# Shaping a nanobody against a Comamonadaceae regulator

A helical tyrosine, ringed by the starting binder's phenylalanines, marks this site on a putative transcriptional regulator from Comamonadaceae. The binder is a nanobody, a single antibody domain whose framework carries the loops CDR1, CDR2 and CDR3.

Target sequence: MNPTAAEKLGIQPFDAADYLQSDEDCAMYLQACIEEAPDDAALFARALGDIARARGMMQLARDTGITREGLYKALGEQGNPSLSTVLKVLHALGLRLQVDPRPDHA

Starting nanobody: EVQLLESGGGEVQPGGSLRLSCAASGFTFHRFFMSWYRQAPGKQREWVSVIAFPRFTKYAESVKGRFTISRDNAKNTLYLQMSSLRAEDTAVYYCVRASSLYPGTPDDTRPYWGQGTLVTVKP

Backbone model:
Amino acid sequence: MNPTAAEKLGIQPFDAADYLQSDEDCAMYLQACIEEAPDDAALFARALGDIARARGMMQLARDTGITREGLYKALGEQGNPSLSTVLKVLHALGLRLQVDPRPDHA
Amino acid sequence: EVQLLESGGGEVQPGGSLRLSCAASGFTFHRFFMSWYRQAPGKQREWVSVIAFPRFTKYAESVKGRFTISRDNAKNTLYLQMSSLRAEDTAVYYCVRASSLYPGTPDDTRPYWGQGTLVTVKP
């Protein structure tokens, strides 16, 4: 288990990236965001940004062919990445989208 | 005003269980990461667990498999179910509002701490 920002004497802002150390953590986090707010594109983009920071923006830029600046802008707090960008990022992170029918009561 | 009010602490024998609760108010509860920390006498504060949604949870290695964090967004309440308690779990436990999932101001990332509830595991 990796240390958190709070283990640095509680003076650091909380950063979700500190909790996203494995592929499994990243997949679980993104799935949870989608399940909690399936229509919220801003939350989804933010979650990808958290994962990207945890995994390394420089490496992600190389793997996607998108500049670091472009990734920060697309996956930042006010970003609205294209579907193409989202798919490239997911592929580079070793993740894939899966679509299931919604429950009647969702 | 952000308010976090812990309860459920007490004395317990080794191997016993307790459930801690934290009543939250003054903010949009479901939009925030919530966390538990603890501080044993004479020790530094230690992170215990964090929850973002009902399903995204993480635990300190020392409590993994024994503690379960959960939340009820309808009741604005955070929980920590503790089982298989050991003497080293003796501490004051703190409820913490961490960061918003949608940060827009510095206050959205500022941690807020409750007053704490004491858990004592008898030797």
């Amino acid at each position: 288990m990796n240390p958190t920002a709070a283990e640095k004497l509680g003076i650091q802002p909380f950063d979700a990236a500190d909790y996203l150390q494995s592929d499994e953590d990243c997949a679980m986090y993104l799935q949870a965001c989608i399940e909690e707010a399936p229509d919220d594109a801003a939350l989804f983009a933010r979650a990808l940004g958290d994962i990207a920071r945890a995994r390394g923006m420089m490496q992600l830029a190389r793997d996607t062919g998108i500049t670091r600046e472009g990734l920060y802008k697309a996956l930042g707090e006010q970003g609205n990445p294209s579907l193409s960008t989202v798919l490239k990022v997911l592929h580079a992170l070793g993740l894939r989208l899966q679509v299931d029918p919604r429950p009647d009561h969702a | 005003e952000v308010q976090l009010l812990e309860s459920g602490g007490g004395e317990v024998q080794p191997g016993g269980s307790l459930r801690l609760s934290c009543a939250a108010s003054g903010f949009t509860f479901h939009r925030f990461f919530m966390s538990w920390y603890r501080q044993a006498p004479g020790k530094q504060r230690e992170w215990v667990s964090v929850i973002a949604f009902p399903r995204f949870t993480k635990y300190a290695e020392s409590v993994k498999g024994r503690f379960t964090i959960s939340r009820d967004n309808a009741k604005n309440t955070l929980y920590l179910q503790m089982s298989s308690l050991r003497a080293e779990d003796t501490a004051v436990y703190y409820c913490v509002r961490a960061s918003s999932l949608y940060p827009g101001t510095p206050d959205d990332t500022r941690p807020y701490w409750g007053q704490g509830t004491l858990v004592t595991v008898k030797p």

Numbering runs sequentially along each chain and follows no antibody scheme. The tyrosine is target Tyr29, met by binder Phe33 from CDR1 and Phe53 and Phe56 from CDR2. Binder Arg55 and Lys58 form salt bridges with target Glu35 and Asp25, respectively, while CDR3 reaches target Phe14, Asp40, Leu43 and Arg46.

All structures and effects here are computed rather than measured, based on how a prediction model scores the interface. Each round makes one or more swaps in the template, the best nanobody so far.

## Round 1

Q: What does Gly104→Tyr do in CDR3?

A: It is predicted to impair binding. Glycine only grazes target Glu77, and with tyrosine the model cannot place the binder reliably. The loop may lack room for a ring here, but no dependable contacts are available to confirm that. The starting design remains the template.

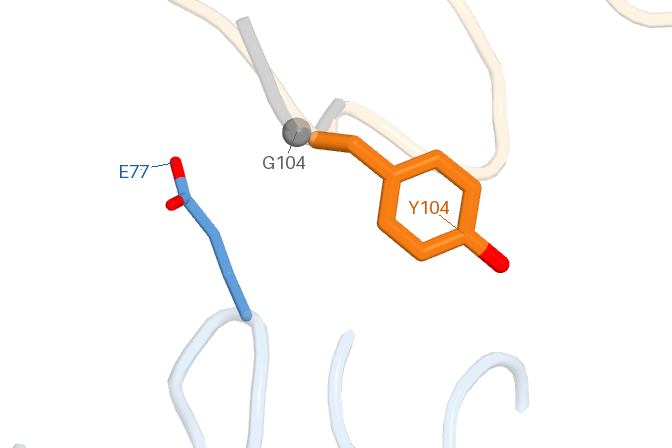
Gly104→Tyr near target Glu77, with the old side chain in gray, the new in orange and target residues in blue. The close-ups each come from a single predicted structure, whose polar contacts are dashed; a bond that most other predictions lack is treated as absent in the text.

## Round 2

Q: How do the CDR3 swaps Ser99→Gly, Leu101→Lys and Asp107→Glu fare together?

A: Predicted affinity increases, and all three enter the template. Position 99 eases away from target Phe14. Lys101, like the leucine, makes only glancing contacts, and position 107 has no steady partner before or after.

The binder shifts, bringing its Phe56 against target Asp25 and taking its Val50 off target Phe14. This reseating may explain the gain, but no single swap can be credited.

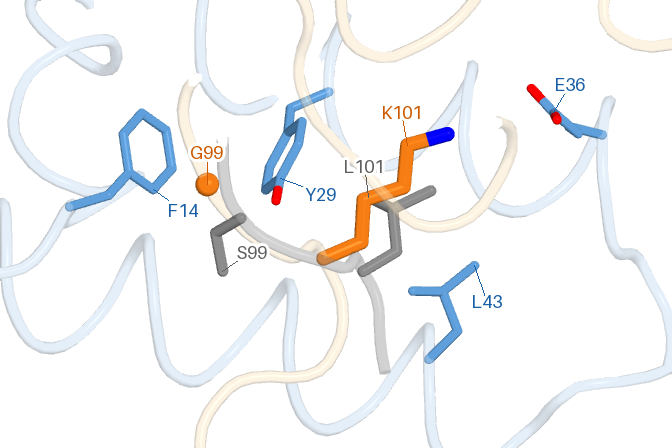
Leu101→Lys and Ser99→Gly with target Phe14, Tyr29, Glu36 and Leu43.

## Round 3

Q: What follows from Ala98→Leu, Ser100→Asp and Pro111→Asn in CDR3?

A: The set is expected to hurt binding and is dropped. Leu98 rests on target Phe14 as alanine does, and position 100 still has no lasting contact. Pro111 lies against target Leu9, whereas asparagine merely skims target Ile11, Gln12 and Pro13. As the binder moves, its Tyr102 leaves target Leu43 for Gly76. Lost nonpolar packing may contribute.

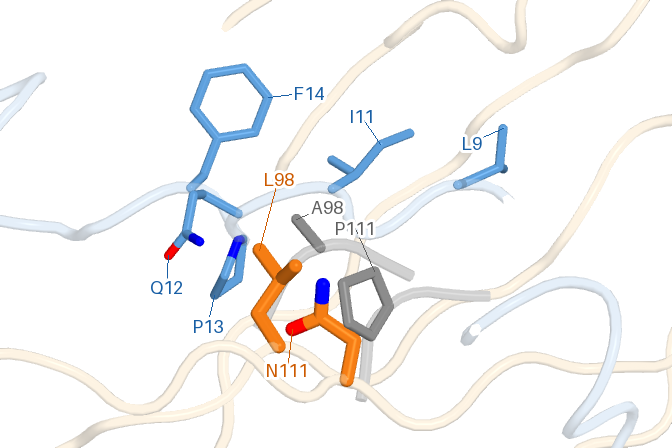
Pro111→Asn and Ala98→Leu with target Leu9, Ile11, Gln12, Pro13 and Phe14.

## Round 4

Q: What happens with Gly99→Leu alone in CDR3?

A: Predicted affinity decreases, so glycine stays. Gly99 lightly touches target Phe14, while Leu99 lies against target Ala32, Cys33 and Glu36 in a different binding arrangement. That patch belongs to binder Phe53 in the template, so the new contacts probably come at the expense of a better overall fit.

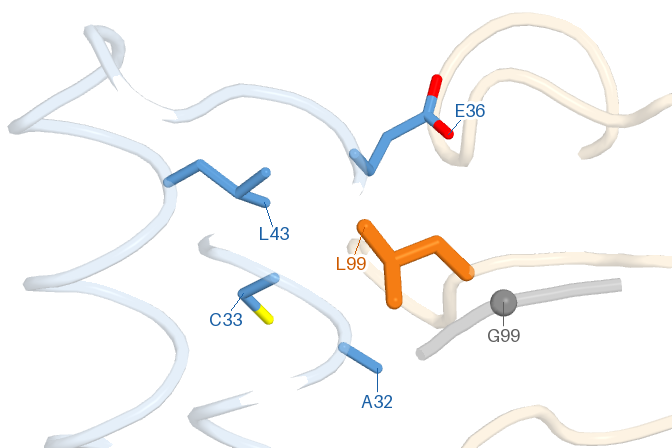
Gly99→Leu with target Ala32, Cys33, Glu36 and Leu43, the old binder laid onto the new pose.

## Round 5

Q: What if Ala52→Leu in CDR2 accompanies Gly99→Leu and Lys101→Pro in CDR3?

A: The combination is predicted to diminish binding sharply, and the template stands. Leu52 and Leu99 turn faint contacts into packing on target Tyr29 and Phe14, respectively. Pro101, like lysine, only brushes target Leu43 and Arg46. The binder shifts, but these contacts do not explain so large a loss. Crowding or a stiffened loop is possible.

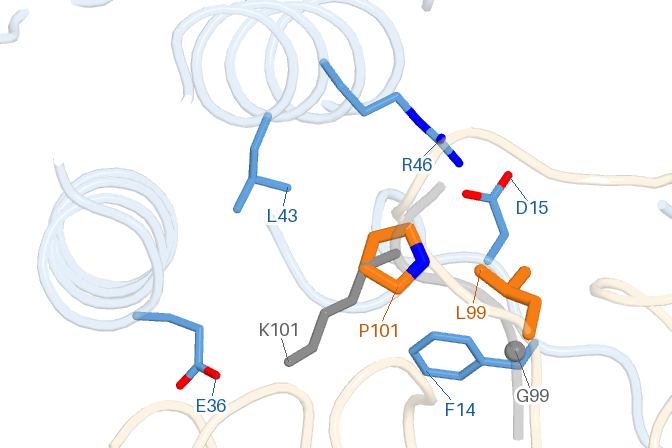
Lys101→Pro and Gly99→Leu with target Phe14, Asp15, Glu36, Leu43 and Arg46.

## Round 6

Q: How does Phe53→Leu in CDR2 compare with the template?

A: It is inferior by the score and is set aside. The phenylalanine spans target Tyr29, Ala32, Cys33, Glu36 and Leu43, and leucine no longer reaches Tyr29 or Leu43. Binder Phe33 also loses its hold on target Ala16 and Tyr29. Both side chains are hydrophobic, so the ring's breadth seems to be what suits this patch.

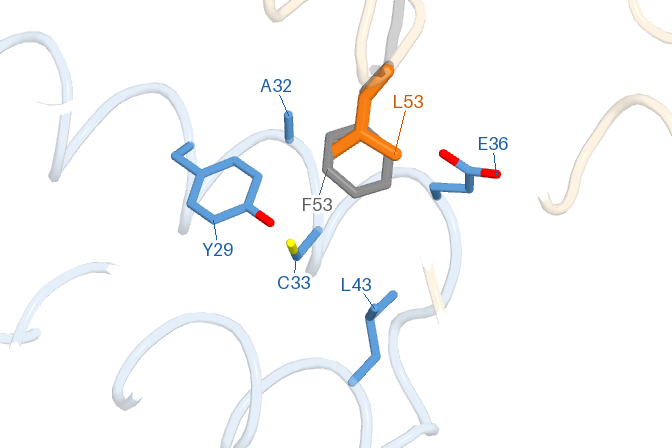
Phe53→Leu with target Tyr29, Ala32, Cys33, Glu36 and Leu43.

## Round 7

Q: What is the effect of Pro103→Asp in CDR3?

A: It is predicted to boost binding, and Asp103 joins the template. Proline hardly reaches target Arg46 and Glu77. Aspartate settles against both, forming a salt bridge with Arg46 and a hydrogen bond to the Glu77 backbone. Binder Tyr102 also gains packing on target Asp40. A short, negatively charged side chain plausibly suits a spot offering a positive charge and a backbone partner.

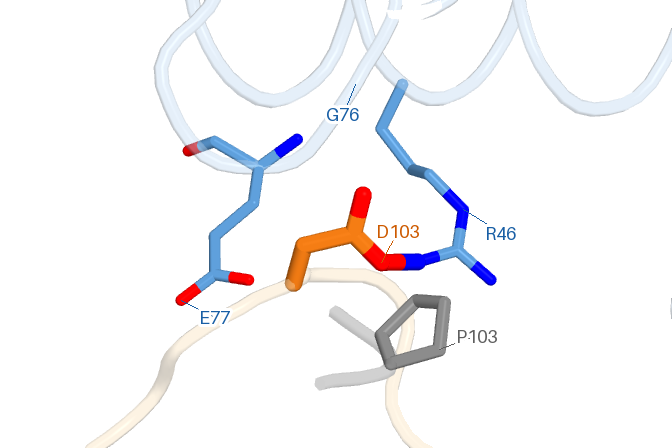
Pro103→Asp with target Arg46, Gly76 and Glu77.

## Round 8

Q: What comes of adding a hydroxyl in CDR2 through Phe56→Tyr?

A: Predicted affinity decreases steeply, and Phe56 is retained. Tyrosine keeps the contacts with target Asp25, Met28 and Tyr29 and adds a hydrogen bond to the backbone of target Tyr19, but loses target Leu20. Elsewhere, binder Asp103 comes close to the like charge of target Glu77. A hydroxyl may be costly to bury near Leu20, even with a bonding partner.

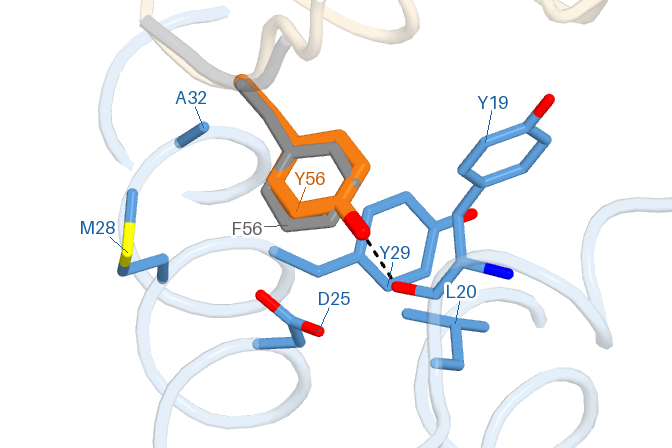
Phe56→Tyr with target Tyr19, Leu20, Asp25, Met28, Tyr29 and Ala32.

## Round 9

Q: How does the design respond to Asp103→Trp in CDR3?

A: The swap is expected to hurt binding and is not kept. Tryptophan still leans on target Arg46 but gives up the salt bridge and the bond to the target Glu77 backbone. The binder shifts, gaining contacts along target Pro13 to Asp15 while its Tyr102 lets go of target Asp40. The bulky ring appears to pull CDR3 away from useful polar partners.

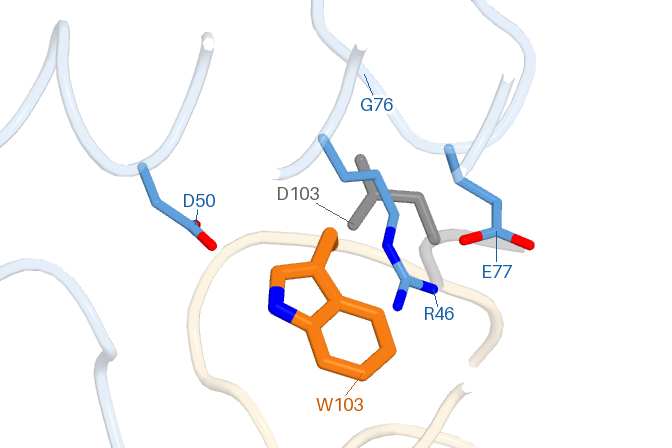
Asp103→Trp with target Arg46, Asp50, Gly76 and Glu77.

## Round 10

Q: Where does Tyr102→Asn in CDR3 leave the design?

A: It is predicted to impair binding, so Tyr102 remains. Tyrosine hydrogen-bonds to target Asp40 and lies against both Asp40 and Leu43, whereas asparagine only grazes target Arg46. Binder Phe53 also loses target Leu43, and binder Asp103 loosens from target Glu77. Asparagine can form hydrogen bonds, but probably lacks the reach and flat surface needed here.

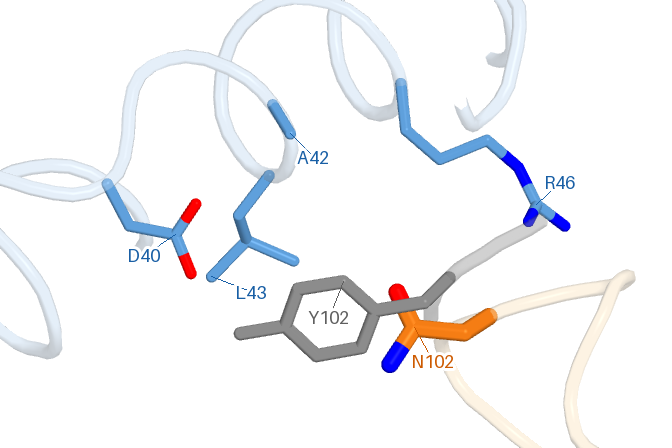
Tyr102→Asn with target Asp40, Ala42, Leu43 and Arg46.

## Round 11

Q: What does Gly104→Ser change in CDR3?

A: It is predicted to improve binding, and Ser104 enters the template. Where glycine scarcely meets target Glu77, serine bonds to it through the binder backbone and also hydrogen-bonds to target Arg46. Binder Thr109 gains a backbone-to-backbone hydrogen bond with target Phe14.

In exchange, binder Asp103 loses its packing and salt bridge with target Arg46 and sits near negatively charged Glu77, while binder Tyr102 fits less closely against target Asp40. The new hydrogen bonds apparently outweigh these costs.

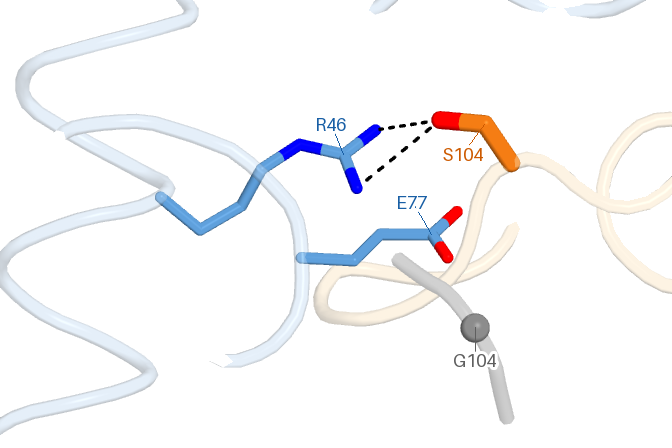
Gly104→Ser with target Arg46 and Glu77, the old binder laid onto the new pose.

## Round 12

Q: What do Ala98→Gly, Lys101→Pro and Asp103→Gly do together in CDR3?

A: They are predicted to diminish binding greatly, and none is kept. Gly98 lacks the methyl group that rests on target Phe14, and position 101 still makes only light contact. Gly103 removes the like charge near target Glu77 and bonds through its backbone to target Arg46. However, the hydrogen bonds from binder Tyr102 to target Asp40 and from binder Ser104 to target Glu77 disappear. Glycine and proline alter backbone preferences, so a reshaped loop may be responsible.

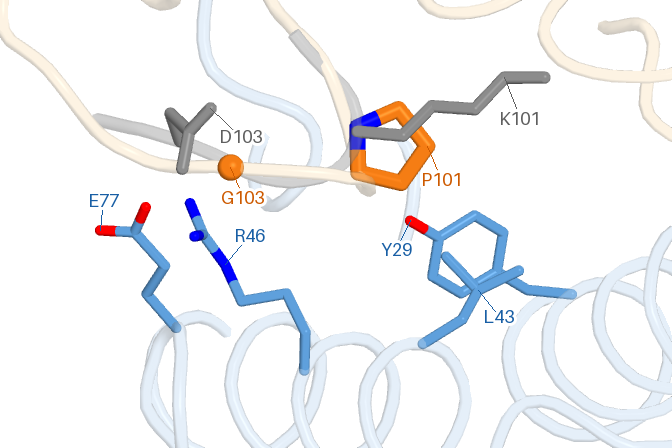
Lys101→Pro and Asp103→Gly with target Tyr29, Leu43, Arg46 and Glu77.

## Round 13

Q: How does Gly99→Met fare in CDR3?

A: It is far inferior by the score, leaving the template unchanged. Glycine sits just within reach of target Phe14, and the methionine variant yields no trustworthy placement to compare. Together with the leucine in round 4, this suggests that position 99 has little room for bulk.

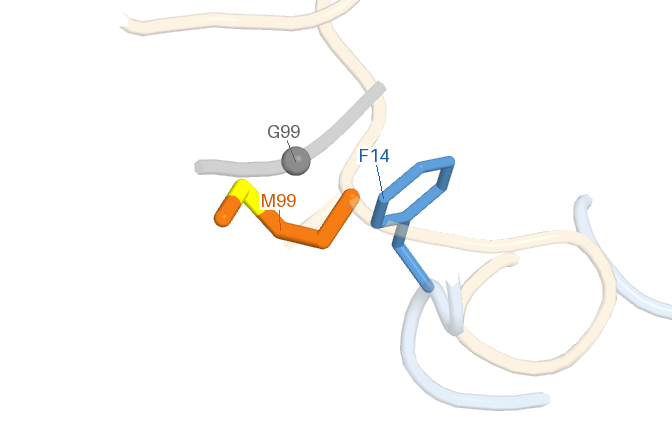
Gly99→Met near target Phe14, the variant laid onto the earlier design's pose.

## Round 14

Q: What results from Pro54→Asn and Phe56→Ala in CDR2, plus Ala98→Val in CDR3?

A: Predicted affinity decreases markedly, and the set is discarded. The binder docks differently. Position 54 goes from brushing target Glu36 to hydrogen-bonding with target Asp25, and position 98 moves from target Phe14 to Gln12. Ala56 meets target Tyr19 instead of the ring's patch of Leu20, Asp25, Met28 and Tyr29. Losing that ring may unseat the binder, though the swaps are not separated here.

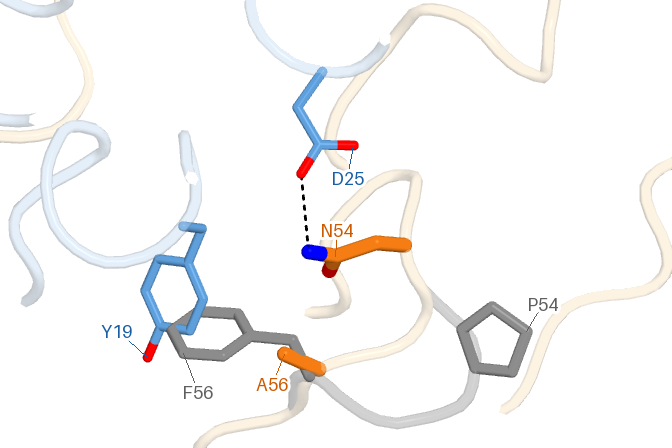
Phe56→Ala and Pro54→Asn with target Tyr19 and Asp25, the old binder laid onto the new pose.

## Round 15

Q: What about Phe56→Ile alone in CDR2?

A: It is expected to hurt binding badly, so phenylalanine stays. Isoleucine holds target Met28 and Tyr29 and picks up Ala32, but loses Leu20 and Asp25. Hydrophobic character alone seems insufficient. Every replacement tried at position 56 loses target Leu20, which points to a need for a flat ring with a nonpolar tip.

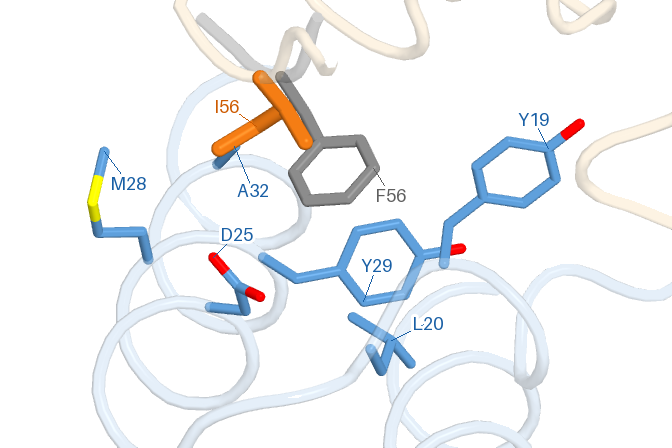
Phe56→Ile with target Tyr19, Leu20, Asp25, Met28, Tyr29 and Ala32.

## Round 16

Q: How do Lys101→Trp, Thr109→Tyr and Pro111→Met play out in CDR3?

A: They are predicted to impair binding severely and are not adopted. Trp101 engages target Leu43 and Arg46 more closely than lysine does. Tyr109 bonds to target Arg46 but abandons threonine's packing on target Pro13 and Phe14, along with the backbone bond. Met111 loses proline's contact with target Leu9.

In the shifted complex, binder Phe53, Tyr102 and Ser104 lose their links to target Leu43, Asp40 and Arg46, respectively. The larger side chains together probably disrupt more than they add.

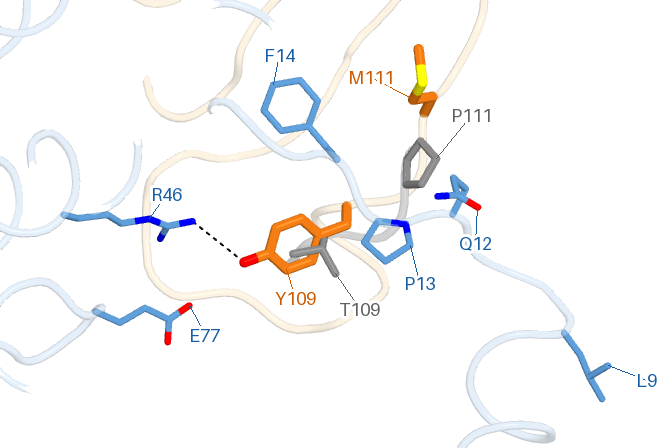
Thr109→Tyr and Pro111→Met with target Leu9, Gln12, Pro13, Phe14, Arg46 and Glu77.

## The resulting design

The best design is the template from round 11, carrying Ser99→Gly, Leu101→Lys, Pro103→Asp, Gly104→Ser and Asp107→Glu. It is far superior to the start by the score, and its interface is modelled with confidence.

Final nanobody: EVQLLESGGGEVQPGGSLRLSCAASGFTFHRFFMSWYRQAPGKQREWVSVIAFPRFTKYAESVKGRFTISRDNAKNTLYLQMSSLRAEDTAVYYCVRAGSKYDSTPEDTRPYWGQGTLVTVKP

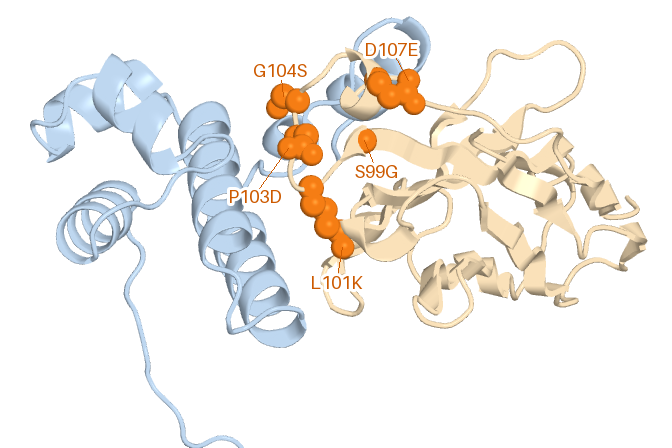
The whole final complex, with the target in pale blue, the binder in pale orange and side chains that differ from the start as orange spheres.

## What this target wants from a binder

The predictions favor phenylalanines at binder positions 53 and 56, covering the helical surface around target Tyr29. Binder Phe33, Trp47 and the salt bridges from Arg55 and Lys58 flank that core, though no round tests them.

In CDR3, they favor glycine at 99, tyrosine at 102 to reach target Asp40 and Leu43, and small polar residues, Asp103 and Ser104, near target Arg46 and Glu77. Compact Ala98, Thr109 and Pro111 appear to suit the target stretch from Leu9 to Phe14, although that evidence comes only from combined swaps.

The predictions disfavor bulk at 99, 103 and 104, replacing the rings at 53, 56 and 102, and adding a hydroxyl at 56. Several inferior variants gain contacts, so weigh each new contact against what the rest of the interface gives up.